# Reshaping an antibody Fv against an HTH arsR-type domain-containing protein

The site on this HTH arsR-type domain-containing protein posed a problem of mixed chemistry. Arginines, glutamates and small polar residues lay among scattered hydrophobic groups, so a binder had to cover the surface without stranding charges or hydrogen-bonding partners. All structures and binding effects here are computed predictions, not measurements.

Target sequence: MTILIENMEVAQIAEVLGDGNSRKILVAVHRKSKTASELASSLGIPIAVCYRRIKLLRNLALIQREEQVLTQNGKRRWAYISNIHRIDMEFREGEMFLSYMLRSGYSTGAEEARL

Starting Fv: VH: EVQLVQSGPELKKPGASVKVSCKASGYTFTAGTMNWVRQAPGQGLEWMGWIIVDTGKLTYADDFKGRFVFSLDTSVSTAYLQISSLKAEDTAVYYCERYYDYSNWGQGTLVTVSS VL: DIQVTQSPSSLSASVGDRVTITCITSTDVNKLLNWYQQKPGKVPKLLISGASSLQPGVPSRFSGSGSGTDFTLTISSLQPEDVATYYCLQVFRNPLTFGQGTKVEIK

Computed backbone of the complex, before any changes:
């Protein structure tokens, strides 16, 4: 069964915002792109965790590839930058609403959702 | 400087195909969305859909599901619109538009379908 | 799909007049509505994003307002270079939908 989930991305975004490591990454890449190694080093987050969170954040379109940087061993690595313009969360009448606007214009479903 | 340069005008017969190109420069191609917008002669703007360039995820507006195909060639920073089985009502100017915080438009490509 | 109804379809005004263009959406779009200008023979240009955020380089006589389903583009003092067709676009939900446009002319 394929679930058409207009609210699935919203629920996943809310879950990500509840994760401390994901929030640290999002803040760190707001102004300037950073590689996973830079994020791990600067934020004190294990590199494997950074790769997992980056993969999730990219799949949600909250971050995106911006540039490649050359590592000390001559390999090129992607640096990631925030795609978030604004996220609003509102709790009222026993319901949670989340809406968002991305820098790319919009992604799938900038909408309020019941969590 | 962000620029989107589209391929030149096309004169086609009904039933033929056309491929419009949109070459991007002045920014990292993976940043943002590439939108396609149609404007029939003397008519308004019509959003056809987009590609999220970083992931390749596509969205088509309902009227453009089928004969209209969006694609990318990231090696040359180019987006494509292919229209198959051309009809007279496909006569229009087709714009590519990049959105990432700001909007940048290609110059438009006139496709004329005439027997 | 979200219907966007733009009014008026055309208007004619004198230089210096206050011009108001309205967009009504069929559902609340959470202020996710953009305004575009297309001068004759030119490509469209984004004027206002998110209902009220003026784009860089756009003259301050342009302003946007509204929320929910009712949105307004205002030109406080119409200038000759403002002759254009103006479009709103809801960016809240796929498929994105344009209004049908408002042609602005000088008397």
């Amino acid at each position: 069964m394929t679930i058409l989930i207009e609210n699935m991305e919203v629920a996943q975004i809310a879950e990500v915002l509840g994760d401390g490591n994901s929030r640290k990454i999002l803040v760190a890449v707001h102004r300037k792109s950073k590689t996973a190694s830079e994020l791990a080093s600067s934020l004190g987050i294990p590199i494997a965790v950074c790769y997992r969170r980056i993969k999730l954040l990219r799949n949600l379109a909250l971050i995106q590839r911006e540039e490649q940087v050359l590592t000390q061993n001559g390999k090129r690595r992607w640096a990631y930058i925030s795609n978030i313009h604004r996220i609003d969360m509102e709790f009222r009448e026993g319901e949670m609403f989340l809406s968002y606007m991305l820098r790319s214009g919009y992604s799938t479903g900038a909408e309020e959702a019941r969590l | 400087e962000v620029q989107l340069v589209q391929s030149g005008p096309e004169l086609k017969k009904p039933g033929a195909s056309v491929k419009v190109s949109c070459k991007a420069s002045g920014y990292t191609f993976t940043a943002g969305t590439m939108n396609w917008v149609r404007q029939a002669p003397g008519q308004g703007l019509e959003w056809m859909g987009w590609i999220i360039v970083d992931t390749g995820k596509l969205t088509y507006a309902d009227d453009f599901k089928g004969r209209f195909v969006f694609s990318l060639d990231t090696s040359v920073s180019t987006a494509y619109l292919q229209i198959s089985s051309l009809k007279a009502e496909d006569t229009a100017v087709y714009y590519c538009e990049r959105y990432y915080d700001y909007s940048n438009w290609g110059q438009g490509t006139l496709v004329t379908v005439s027997s | 799909d979200i219907q966007v109804t733009q009014s008026p379809s055309s208007l004619s005004a004198s230089v210096g007049d206050r011009v108001t263009i309205t967009c009504i959406t069929s559902t609340d779009v959470n202020k996710l509505l953009n305004w575009y200008q297309q001068k004759p023979g030119k490509v469209p240009k984004l004027l206002i994003s998110g209902a009220s955020s003026l784009q860089p380089g756009v003259p301050s006589r342009f302003s946007g307002s509204g929320s929910g389903t009712d949105f307004t583009l205002t030109i406080s003092s119409l200038q000759p270079e403002d002759v254009a067709t103006y479009y709103c676009l809801q960016v809240f939900r796929n498929p994105l939908t344009f209004g049908q446009g408002t042609k602005v002319e000088i008397k």

H: and L: mark the binder's heavy and light chains, each numbered sequentially; unprefixed residues belong to the target.

## N to R at position L:30

This change was expected to improve binding, and the mutant became the current lead. L:N30 had hydrogen-bonded to S99, whereas the arginine only grazed F97, S99 and A110. These contacts did not explain the gain.

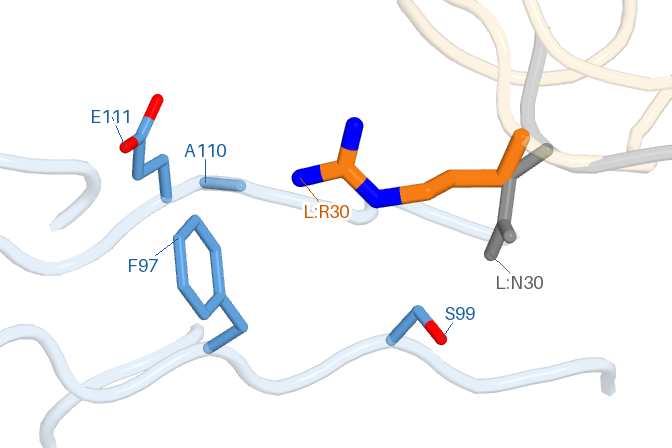
N to R at L:30 near F97, S99 and A110, with the old side chain gray, the new one orange and target residues blue. Only one of the repeated predictions is pictured each time, with dashes for its possible hydrogen bonds; the text counts only contacts that most of the models share.

## A to L at H:31, N to W at H:35, D to W at H:101

Under these changes, predicted affinity moved upward, and all were kept. H:L31 rested against E66, while H:W35 found no lasting contact. H:W101 gave up the aspartate's salt bridge to R103 but kept the backbone hydrogen bond and lay against H85 and R103. The pose shifted, and H:Y100 lost its bonds to Q64 and S82. Added nonpolar contact may have outweighed these losses, though no change could be credited alone.

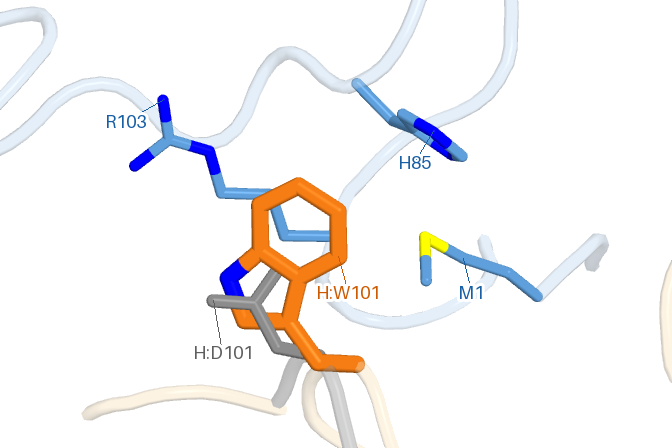
D to W at H:101, with H85 and R103.

## T to S at position H:28

This mutant, scored against the target, showed a predicted gain in affinity and became the current lead. Both residues leaned on E66. Removing the methyl group came with a shift in pose, but the contacts offered no clear explanation.

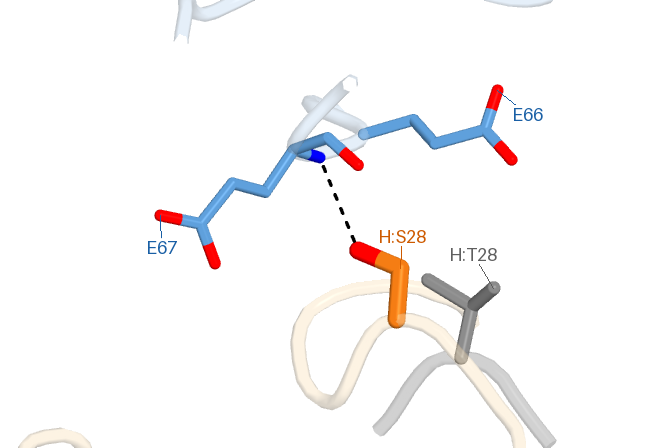
T to S at H:28, beside E66 and E67.

## Y to N at position H:100

This change was expected to weaken binding greatly. In the current lead, the tyrosine lay against R103 and again hydrogen-bonded to the S82 backbone. Asparagine merely brushed its neighbors, probably being too short to do either job.

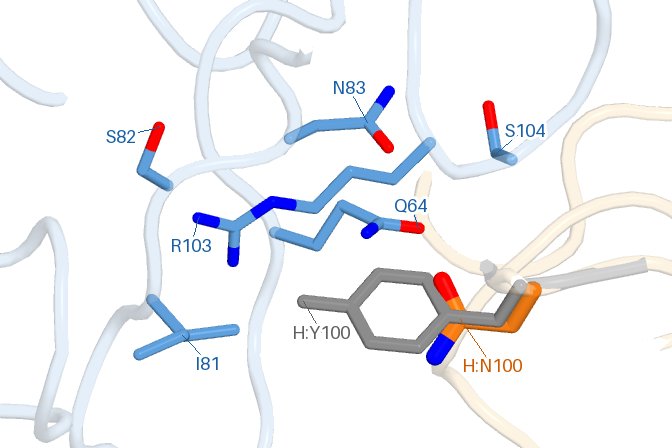
Y to N at H:100, near Q64, S82 and R103.

## Y to L at H:99, Y to K at H:100, S to D at L:49

Under these changes, predicted affinity fell steeply, and the mutant could not be placed reliably. H:Y99 had covered S104 and G105, H:Y100 had engaged S82 and R103, and L:S49 had lacked a stable contact. Lysine near R103 could have been repelled, but that remained conjecture.

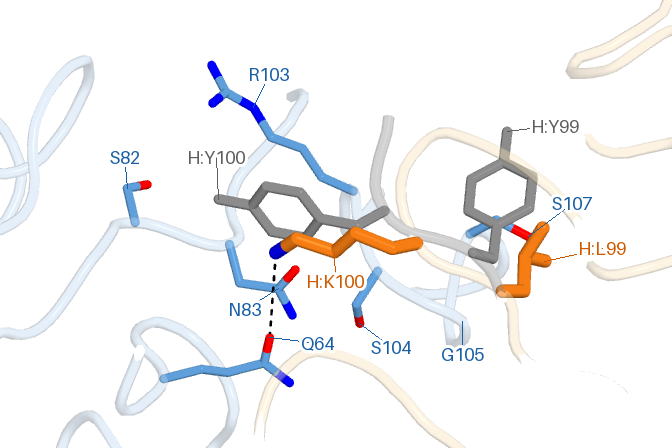
Y to L at H:99 and Y to K at H:100, with S82, R103, S104 and G105.

## W to G at position H:101

This mutant showed a predicted loss in affinity. Glycine preserved the backbone hydrogen bond to R103 but had no side chain to lay against H85 and R103, suggesting that the indole ring itself contributed.

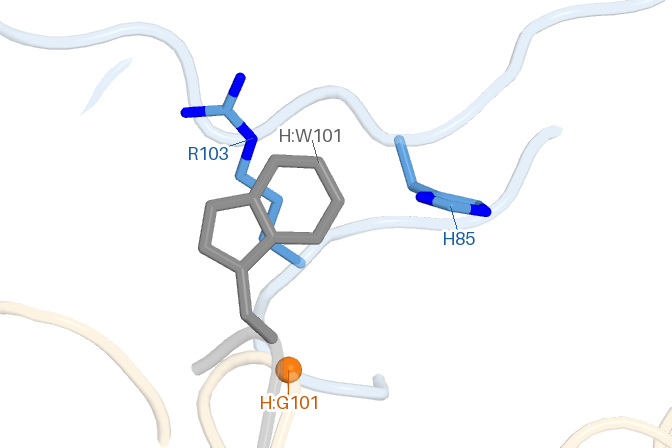
W to G at H:101, with H85 and R103.

## T to P at H:30, Y to F at H:99, R to T at L:30

These changes were expected to weaken binding severely, and no trustworthy pose emerged. H:T30 had bonded to the R65 backbone and touched W78, H:Y99 had covered S104 and G105, and L:R30 had held no persistent contact. Proline lacks threonine's hydroxyl and restricts the backbone, making it a plausible but unproven cause.

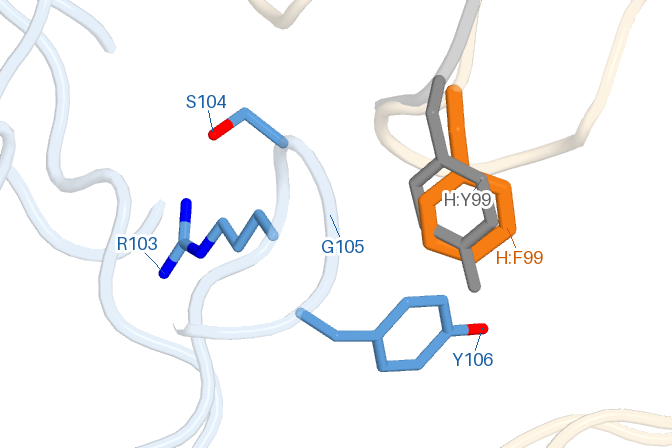
Y to F at H:99, overlaid on the earlier design's pose, with R103, S104, G105 and Y106.

## Y to V at H:99, K to D at L:31, L to H at L:32

Under these changes, predicted affinity rose, and the mutant became the current lead. L:D31 formed a salt bridge with R86 where lysine had found no steady partner. L:H32 retained leucine's contact with M101 and added a hydrogen bond to S107. The smaller H:V99 still touched S104 but left G105, while H:W35 gained a bond to the S104 backbone. Better polar pairing probably helped, though the contributions were not separated.

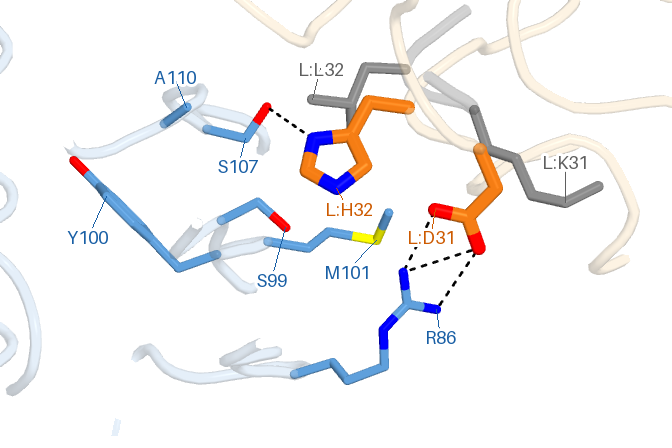
K to D at L:31 and L to H at L:32, with R86, M101 and S107.

## W to I at H:50, D to G at L:31, R to P at L:93

This mutant showed a large predicted loss in affinity. H:W50 had covered G105 and Y106, whereas isoleucine hardly reached Y106. The salt bridges from L:D31 to R86 and from L:R93 to E6 both vanished, and the pose moved. Any of these losses could have mattered.

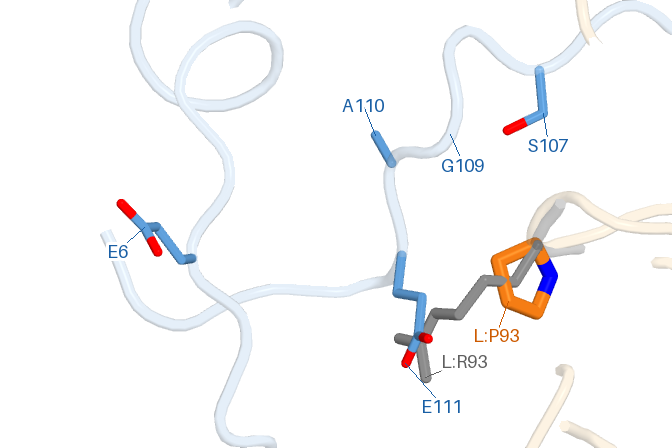
R to P at L:93, near E6 and A110.

## H to I at position L:32

This change was expected to weaken binding. Isoleucine still touched M101 and S107 but could not reproduce histidine's hydrogen bond to S107, and some heavy-chain contacts also slipped. Nonpolar bulk alone seemed insufficient here.

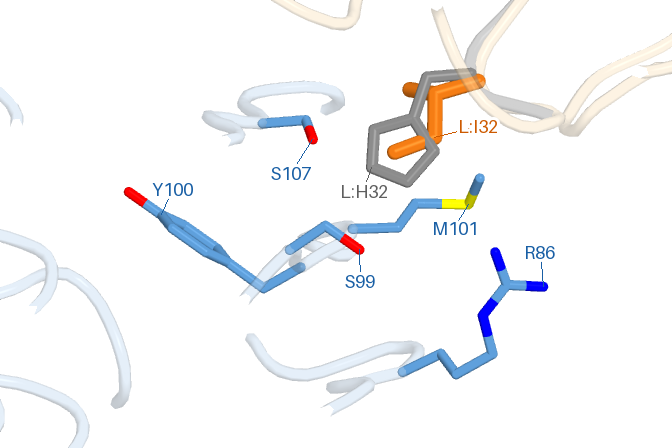
H to I at L:32, with M101 and S107.

## L to D at H:31, Y to F at H:100, V to M at L:91

Under these changes, predicted affinity moved downward. H:D31 lost leucine's contact with I81 and set a negative charge beside E66. H:F100 remained against N83 and R103 but, lacking a hydroxyl, lost the hydrogen bonds to S82 and R103. L:M91 touched G105 but dropped valine's backbone bond to S107. Repulsion and lost bonds may have shared the blame.

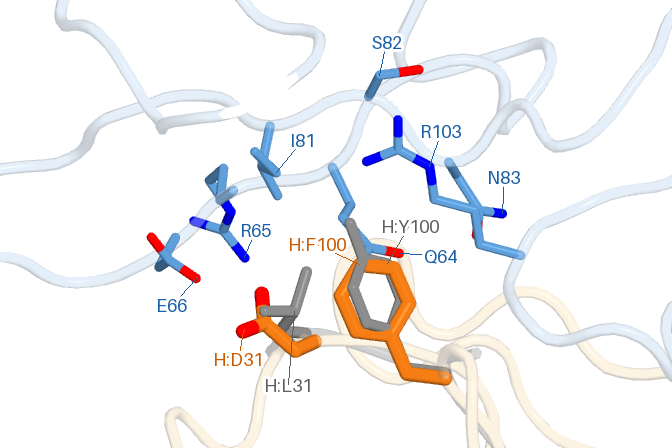
L to D at H:31 and Y to F at H:100, with E66, I81, S82 and R103.

## Y to V at position H:100

This mutant showed a predicted loss in affinity. Valine only skimmed R103 and S104, forfeiting tyrosine's hydrogen bonds and its contact with N83. Like asparagine, it apparently lacked the necessary reach.

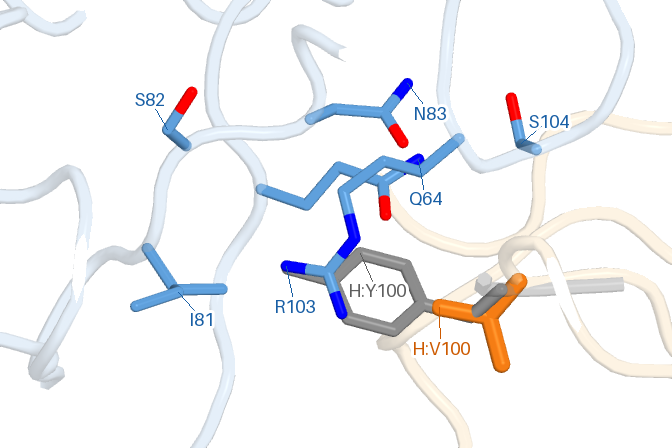
Y to V at H:100, with S82, N83 and R103.

## L to W at position H:31

This change was expected to weaken binding. Tryptophan kept leucine's contacts with E66 and I81, reached Q64 and hydrogen-bonded to E66. However, H:S28 lost E66 and E67, and H:T30 lost W78, suggesting that the bulky ring disturbed its own loop.

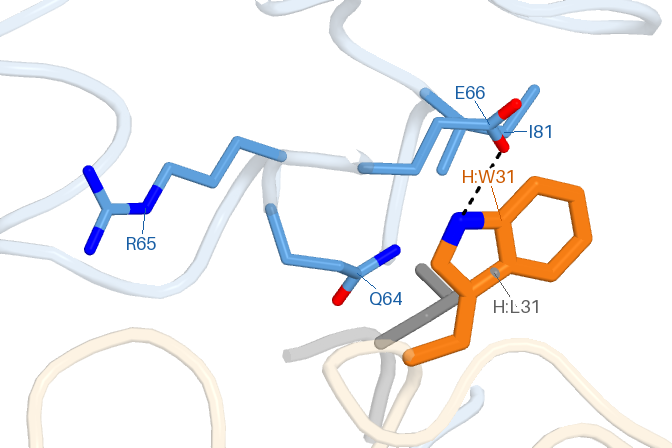
L to W at H:31, with Q64, E66 and I81.

## W to F at position H:101

Under this change, predicted affinity declined. Phenylalanine maintained the contact and backbone bond with R103 but no longer reached H85. Together with the glycine mutant, this suggested that spanning both residues mattered.

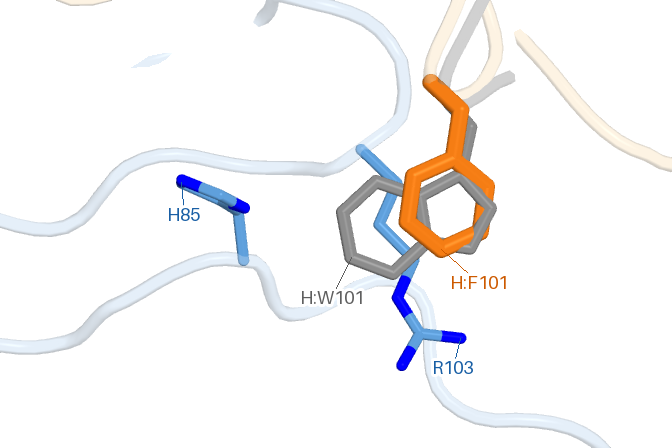
W to F at H:101, with H85 and R103.

## L to A at H:31, D to Y at H:54, R to M at L:30

This mutant showed a large predicted loss in affinity, and its pose was too uncertain to interpret. In the current lead, H:L31 touched E66 and I81, H:D54 formed salt bridges with R58 and R65, and L:R30 had come to pair with E90. Removing those charges was a plausible cause, though not an isolated one.

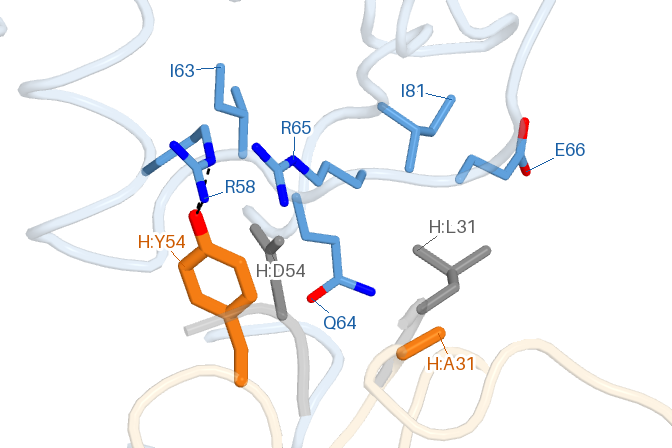
L to A at H:31 and D to Y at H:54, with R58, R65, E66 and I81.

## What this target wants from a binder

The best design overall carried H:S28, H:L31, H:W35, H:V99, H:W101, L:R30, L:D31 and L:H32. It had a confidently modeled interface and was predicted to bind far better than the starting Fv.

Final Fv: VH: EVQLVQSGPELKKPGASVKVSCKASGYSFTLGTMWWVRQAPGQGLEWMGWIIVDTGKLTYADDFKGRFVFSLDTSVSTAYLQISSLKAEDTAVYYCERVYWYSNWGQGTLVTVSS VL: DIQVTQSPSSLSASVGDRVTITCITSTDVRDHLNWYQQKPGKVPKLLISGASSLQPGVPSRFSGSGSGTDFTLTISSLQPEDVATYYCLQVFRNPLTFGQGTKVEIK

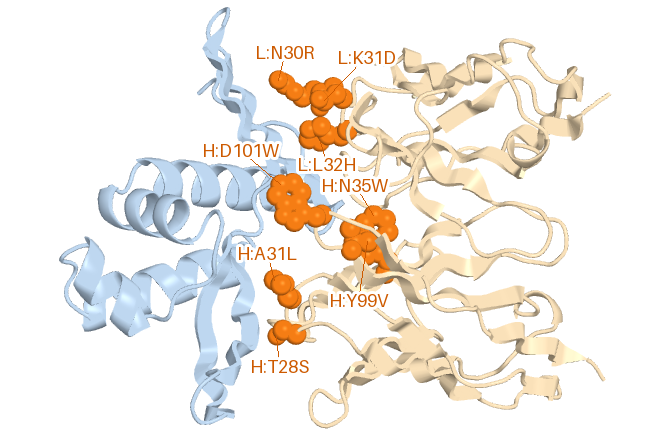
The final complex, with the target pale blue, the binder pale orange and side chains that differ from the start as orange spheres.

The predictions favored large aromatics around R103: tyrosine at H:100, able to reach the S82 backbone, and tryptophan at H:101, extending to H85. They also favored histidine at L:32, bonding to S107, medium-sized leucine at H:31, against E66 and I81, and serine over threonine at H:28.

Complementary charges surrounded these contacts: H:D54 with R58 and R65, L:D31 with R86, L:R30 with E90, and L:R93 with E6. H:T30 held the R65 backbone, and H:W50 covered G105 and Y106. Support for these was less direct, coming mostly from combined changes.

The predictions argued against shrinking H:100 or H:101, putting tryptophan at H:31 or removing the polar group at L:32. More tentatively, they discouraged breaking the charge pairs or placing an acid beside E66.